Residue replacements in a minibinder against Borreliella burgdorferi TsaE

The target was the tRNA threonylcarbamoyladenosine biosynthesis protein TsaE from Borreliella burgdorferi.

Target sequence: MILEFKSEKKMINFSKSFFYPLPIGKIFVLSGDMGSGKTSFLKGLALNLGISYFTSPTYNIVNVYDFINFKFYHIDLYRVSSLEEFELVGGLEILMDLDSIIAIEWPQIALSIVPKDRLFSLTFKIVGSGRVVELNG

Starting binder sequence: MEKSAAEILKEAEEKLKKSEEVKITFSPDFKEKFLKLKSLDEIRDFLIKDLSGIVANYLFNMFKNIANQ

Predicted complex (target, then binder):
């Protein structure tokens, strides 16, 4: 399924509805070039969770947000060069948390170990001032 | 379901072209899977599996309304 938005702002507003009710148990993998809207689309989830400061964890790899009944893991693998590096930051333990929301930006190096039954794939493209999101759930 | 999956999908595509907030287009893979569905229950289960929350419910209600006309 392909979603086309005239602006990044319209995409962020839509993403609130996309991530409601909270998608506990899902693993979102977000692909696309820098600035294509991966982190911006996740802002809808962040808003639904009441997260005030939401940025990609490009340098620290994993941001963990603790809630009463679940965790949200925001992962950015842009700087990760091997599956071993992902495992060293606790990536396997994170993927085994069945009662979590997991979002992985730049997912390619870890795709082989993401459980397919929980996997939801998002591909982002810039088109003029707009954004295109392809859903391959 | 009085209408075929192909008829429902075609009418849904025409409705979604007119959306003001987001333009929704069904991918070839989505269409291939959808065309195998034979009931509203199968459509609901298909949408919930691949979509989350209000979006799945919105699309299901649209498909249900088309199927019942």
């Amino acid at each position: 399924m392909i979603l086309e938005f005239k602006s990044e702002k319209k995409m962020i507003n839509f993403s609130k509805s996309f991530f409601y009710p909270l998608p506990i148990g899902k693993i979102f993998v977000l692909s696309g070039d820098m600035g294509s809207g991966k982190t911006s689309f996740l802002k809808g989830l962040a808003l639904n969770l009441g997260i005030s400061y939401f940025t990609s964890p490009t340098y620290n790899i994993v941001n963990v947000y603790d809630f009463i009944n679940f965790k949200f893991y925001h992962i950015d693998l842009y700087r990760v060069s091997s599956l071993e590096e992902f495992e060293l930051v606790g990536g396997l333990e994170i993927l085994m948390d069945l009662d979590s929301i997991i979002a992985i930006e730049w997912p390619q190096i870890a795709l082989s170990i993401v459980p397919k039954d929980r996997l939801f794939s998002l591909t982002f493209k810039i088109v003029g001032s707009g954004r295109v999101v392809e859903l391959n759930g | 379901m009085e209408k075929s999956a192909a008829e429902i999908l075609k009418e849904a595509e025409e409705k979604l072209k007119k959306s003001e907030e987001v333009k929704i287009t069904f991918s070839p893979d989505f269409k291939e899977k959808f065309l195998k569905l034979k009931s509203l229950d199968e459509i609901r289960d298909f949408l919930i599996k691949d979509l989350s929350g209000i979006v799945a419910n919105y699309l299901f209600n649209m498909f249900k309304n088309i199927a019942n006309q």

All structures and outcomes were computed rather than measured, and real binding may differ.

The first design carried Ile24Trp in the binder's strand, where isoleucine lay against target Met1 and Leu3. The model expected binding to fall slightly, and the starting sequence remained the working design. Tryptophan kept both contacts and reached target Phe14, but binder Val22 lost Phe14, suggesting that the larger ring merely displaced a neighbour.

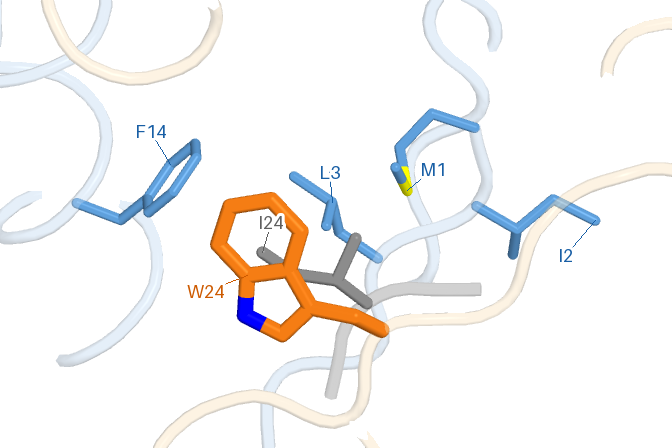
Ile24Trp, with the old side chain in gray, the new one in orange, and target Met1, Ile2, Leu3 and Phe14 in blue. Throughout, dashed lines are the polar contacts of just the one model drawn; the discussion ignores those that don't recur across predictions.

Gly53Trp replaced a loop glycine that only grazed target Tyr20 and Pro21. This variant of the working design was predicted to be a weaker binder and was discarded. It could not be placed reliably on the target; the loop may have needed glycine's small size or flexibility.

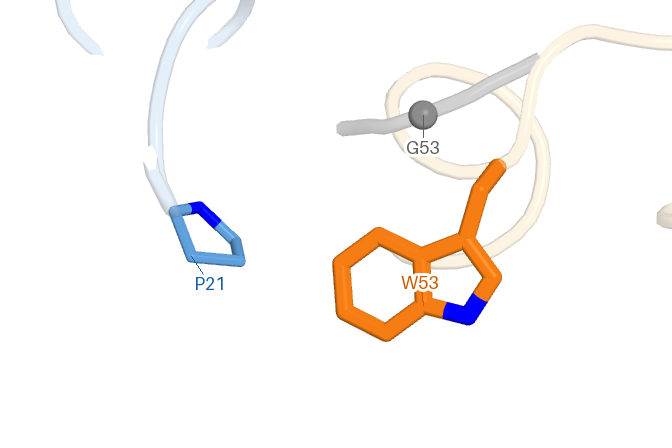
Gly53Trp near target Pro21, with the old binder superimposed on the new pose.

Thr25Val/Leu59Tyr altered a strand residue whose backbone hydrogen-bonded to that of target Ile2, and a fourth-helix residue touching target Met1. The variant was a far weaker predicted binder than the working design and was dropped. No dependable binding arrangement emerged, and the loss could not be assigned to either replacement.

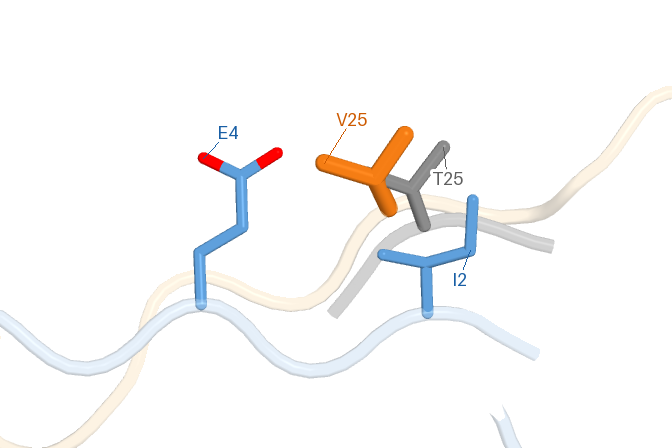
Thr25Val beside target Ile2 and Glu4.

Lys23Ala/Val55Phe/Ala56Thr changed the strand, a loop and the fourth helix. Lys23 had touched target Glu4 and paired with its backbone, Val55 had rested on target Phe14 and Phe18, and Ala56 had no persistent contact. Binding was expected to rise greatly, and this became the working design.

Ala23 kept the backbone bond, Thr56 found no stable partner, and Phe55 spanned target Met1, Leu3, Phe14 and Phe18. The binder shifted: its Glu20 and Ser52 gained backbone hydrogen bonds to target Lys10 and Lys26, respectively, its Ile54 moved from target Tyr20 to Phe18, and its Ser27 lost a hydrogen bond to target Met1. Fuller coverage of the hydrophobic patch was a plausible cause, although this design did not separate the three replacements.

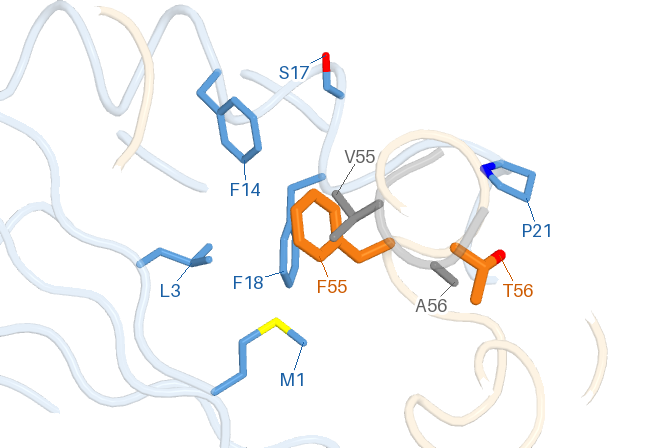
Val55Phe/Ala56Thr with target Met1, Leu3, Phe14, Ser17, Phe18 and Pro21.

Phe55Val reverted only the loop residue spanning that patch. The result was a weaker predicted binder, so Phe55 stayed. Valine touched target Phe14 and Phe18 and formed a backbone bond with the latter, but no longer reached Met1 or Leu3. The ring's reach therefore probably accounted for at least part of the preceding gain.

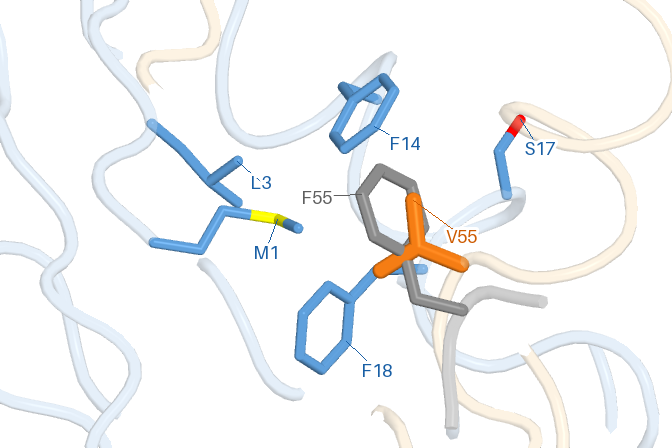
Phe55Val with target Met1, Leu3, Phe14 and Phe18.

Lys15Ile/Asn57His replaced a first-helix lysine without lasting target contact and a fourth-helix asparagine lying against target Pro21. The variant was modelled as slightly stronger than the working design, and both replacements were carried forward. Ile15 made no lasting contact either, while His57 settled against target Tyr20. Contact between the two rings may have helped, but an indirect contribution from Ile15 was not excluded.

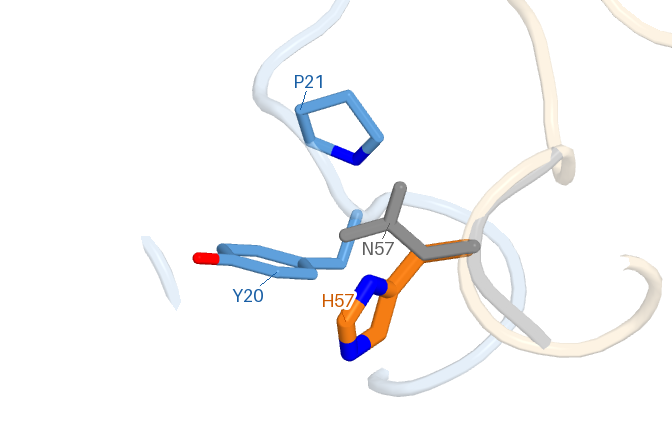
Asn57His beside target Tyr20 and Pro21.

Glu2Lys reversed a charge near the binder's amino terminus, where glutamate had no regular target partner. The model expected binding to hold, and the replacement was not adopted. Binder Glu21 gained contact with target Phe14, but the lysine stayed clear of the interface, which probably explained why its charge mattered little.

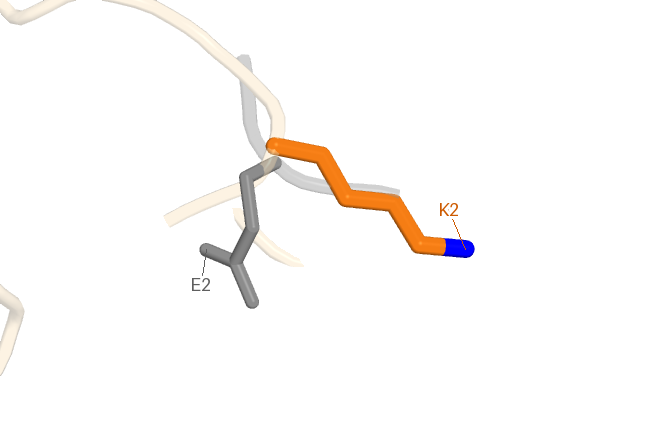
Glu2Lys, with no target residue near enough to be drawn.

Thr25Val/Thr56Ser altered the strand threonine paired with target Ile2 and a helix threonine that brushed target Tyr20 and Pro21. This was predicted to be a much weaker binder and was set aside. Val25 kept the backbone bond, Ser56 had no sustained contact, and binder His57 gained target Pro21. These small differences did not explain the loss.

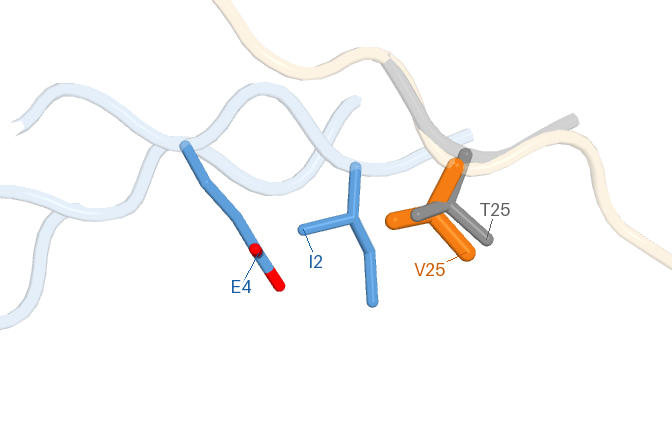
Thr25Val with target Ile2 and Glu4.

Ala23Lys restored the original strand residue, where alanine offered only a backbone hydrogen bond to target Glu4. The variant was a slightly stronger predicted binder and became the working design. Lysine retained the bond, lay along Glu4 and formed a salt bridge with it, so complementary charge and added side-chain contact were the likely benefits.

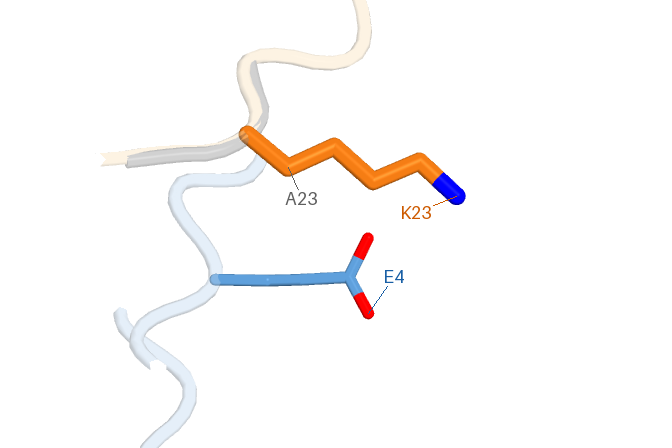
Ala23Lys opposite target Glu4.

Phe30Trp/Ser52Tyr/Phe55Met changed three interface residues. Phe30, in the second helix, had touched target Met1; in the loop, Ser52 had made a backbone bond to target Lys26, and Phe55 had covered target Met1, Phe14 and Phe18. Binding was expected to fall slightly, and none of the replacements was kept.

Trp30 still touched target Met1, Tyr52 lay against target Lys26, Phe120 and Gly137 without the hydrogen bond, and Met55 contacted target Leu3, Phe14 and Phe18, bonding to the last through its backbone. Binder Lys23 lost its side-chain interactions with target Glu4. The added packing may have nearly offset the lost polar contacts.

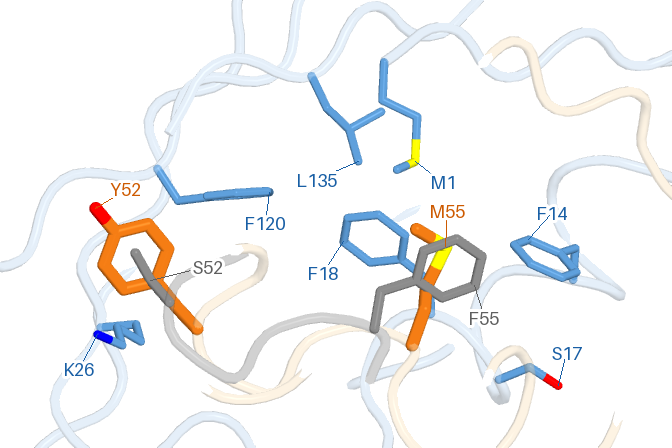
Ser52Tyr/Phe55Met with target Met1, Phe14, Phe18, Lys26 and Phe120.

Ile54Ala shortened a loop side chain nestled among target Phe18, Lys26, Phe28 and Phe120. Relative to the working design, this was a far weaker predicted binder, and Ile54 was retained. Alanine left that cluster for target Phe19 and Tyr20, while binder Ser52 came against target Phe28 and Phe120. A methyl group was probably too small to anchor the loop among these aromatic residues.

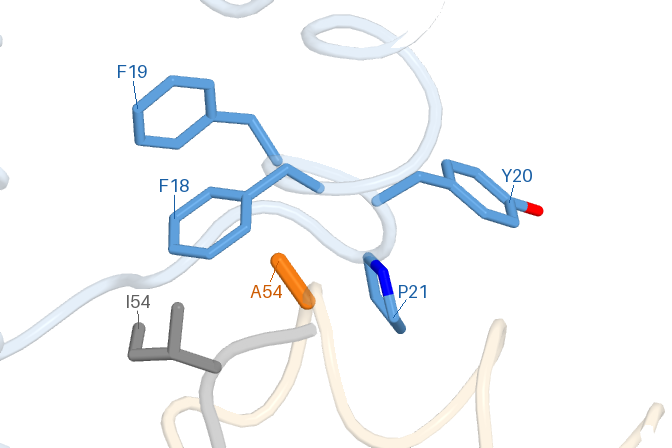
Ile54Ala near target Phe18, Phe19, Tyr20 and Pro21, with the old binder superimposed on the new pose.

Ile24Val trimmed the strand residue touching target Met1 and Leu3. The variant was computed to bind more weakly than the working design and was rejected. Valine kept both partners, but binder Lys23 lost its side-chain contacts with target Glu4, and binder Ile54 lost target Lys26. Together with the tryptophan result, this suggested a site best fitted by a side chain of isoleucine's size.

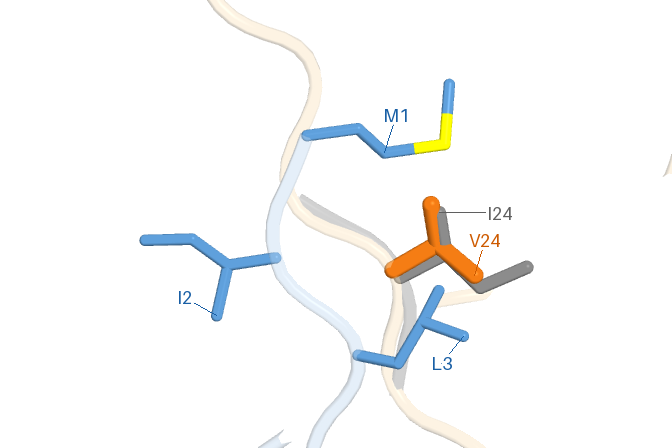
Ile24Val beside target Met1, Ile2 and Leu3.

Ile54Pro replaced the loop isoleucine held by target Phe18, Lys26, Phe28 and Phe120. The model expected binding to fall, so the working design stood. Proline kept the three phenylalanines and exchanged target Lys26 for Pro23, while binder Leu51 lost target Met1 and binder Lys23 lost its salt bridge. Proline apparently filled the site better than alanine, although its rigid ring may have disturbed the surrounding fit.

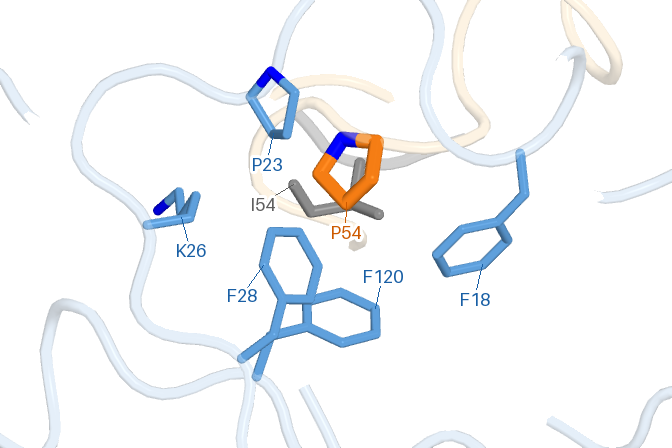
Ile54Pro among target Phe18, Pro23, Lys26, Phe28 and Phe120.

Phe55Val/His57Gly removed two rings, the first touching target Met1, Phe14 and Phe18 and the second target Tyr20. The design was a weaker predicted binder and was not pursued. Val55 contacted target Leu3, Phe14 and Phe18 but missed Met1, and Gly57 scarcely reached Tyr20. The loss agreed with that from Phe55Val alone, leaving the effect of glycine uncertain.

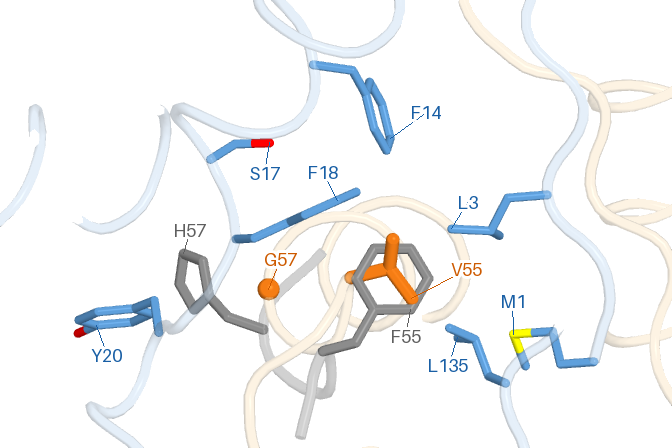
Phe55Val/His57Gly with target Met1, Leu3, Phe14, Phe18 and Tyr20.

His57Tyr enlarged the helix side chain resting on target Tyr20. The variant was modelled as slightly weaker than the working design, and histidine was kept. Tyrosine maintained the contact, binder Glu21 gained a salt bridge with target Lys10, and binder Tyr58 reached target Ser17. The contacts offered no reason for the decline.

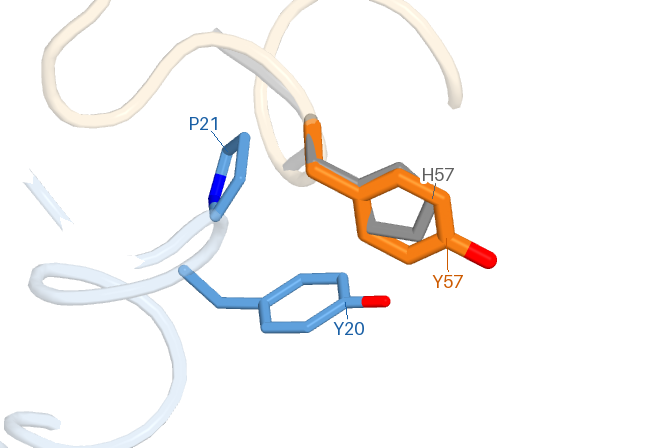
His57Tyr beside target Tyr20 and Pro21.

Phe55Thr put a small polar residue in the loop position covering target Met1, Phe14 and Phe18. Binding was expected to fall sharply, and Phe55 remained. Threonine only skimmed target Phe14, Ser17 and Phe18, and neighbouring binder Ile54 lost target Phe18 and Lys26. New hydrogen bonds elsewhere did not compensate. Because the similarly sized valine had cost less, the hydroxyl group was probably ill suited to this nonpolar surface.

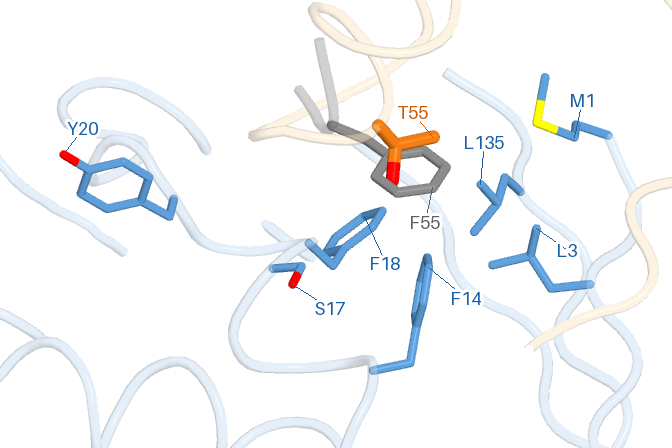
Phe55Thr with target Met1, Leu3, Phe14, Ser17 and Phe18.

Phe55Val/His57Asn/Lys64Glu changed the same phenylalanine, the histidine against target Tyr20, and a fourth-helix lysine with no consistent target contact. This was predicted to be a far weaker binder and was discarded. Its position on the target was too uncertain for contacts to be assigned. Val55 probably contributed, given its earlier effect, but the roles of the other replacements were unresolved.

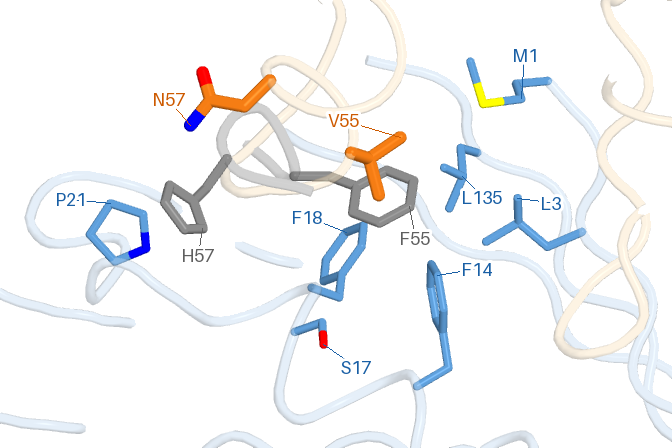
Phe55Val/His57Asn with target Met1, Leu3, Phe14, Phe18 and Pro21.

Thr25Ile replaced the strand threonine whose backbone paired with target Ile2. The variant was a slightly stronger predicted binder than the working design and took its place. Isoleucine preserved the pairing and added contact with target Glu4, although binder Lys23 lost its salt bridge to that residue. The longer side chain may have covered the nonpolar stem of the glutamate. The threonine hydroxyl thus appeared dispensable, and its removal alone was unlikely to explain the two designs containing Thr25Val.

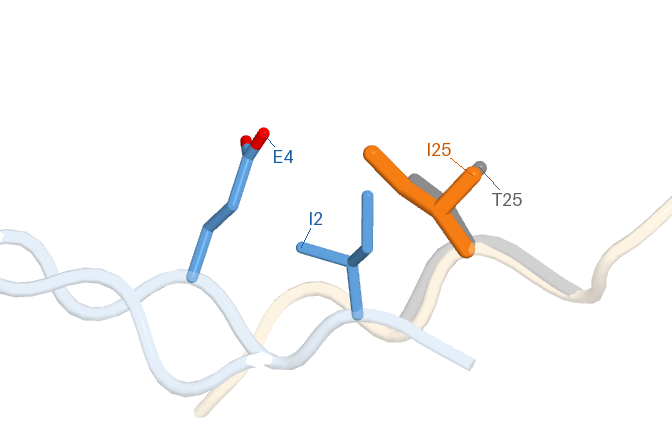
Thr25Ile beside target Ile2 and Glu4.

Ser52Gly removed the side chain of the loop residue whose backbone bonded to target Lys26. The model expected binding to hold, and serine was left in place. Glycine made the same bond, consistent with an interaction that needed only the main chain.

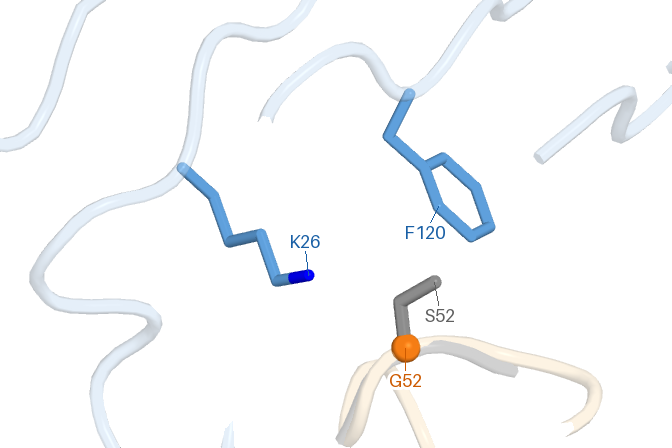
Ser52Gly near target Lys26 and Phe120.

The best design overall was the one obtained with Thr25Ile, which differed from the start by Lys15Ile/Thr25Ile/Val55Phe/Ala56Thr/Asn57His. It was predicted to bind far better than the starting design, and its interface was modelled with confidence.

Final binder sequence: MEKSAAEILKEAEEILKKSEEVKIIFSPDFKEKFLKLKSLDEIRDFLIKDLSGIFTHYLFNMFKNIANQ

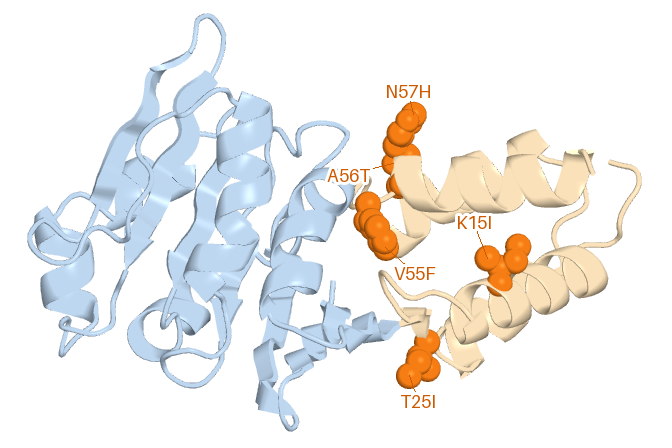
The final complex, with the target in pale blue, the binder in pale orange, and side chains that differ from the start as orange spheres.

Taken together, the predictions favored a binder that paired a strand with the target's amino-terminal strand and filled the adjoining hydrophobic surface from a loop. Binder positions 23 and 25 supplied backbone bonds to target Glu4 and Ile2, with slight preferences for lysine and isoleucine, respectively. Between them, isoleucine at position 24 suited target Met1 and Leu3 better than valine or tryptophan. Binder Val22 covered target Leu3, Phe5 and Phe14, while binder Phe26, Phe30, Leu51 and Leu59 surrounded target Met1, although none of these five was varied alone.

The clearest predicted preferences lay in the binder's loop: isoleucine at position 54 against target Phe18, Phe28 and Phe120, and a large hydrophobic residue, preferably phenylalanine, at position 55 across target Met1, Leu3, Phe14 and Phe18. Serine and glycine served equally at position 52, and histidine was marginally preferred to tyrosine at position 57. The predictions disfavored tryptophan at position 53, alanine or proline at 54, and small or polar side chains at 55. They also argued for caution with valine at position 25, which accompanied two large losses but was never tested by itself.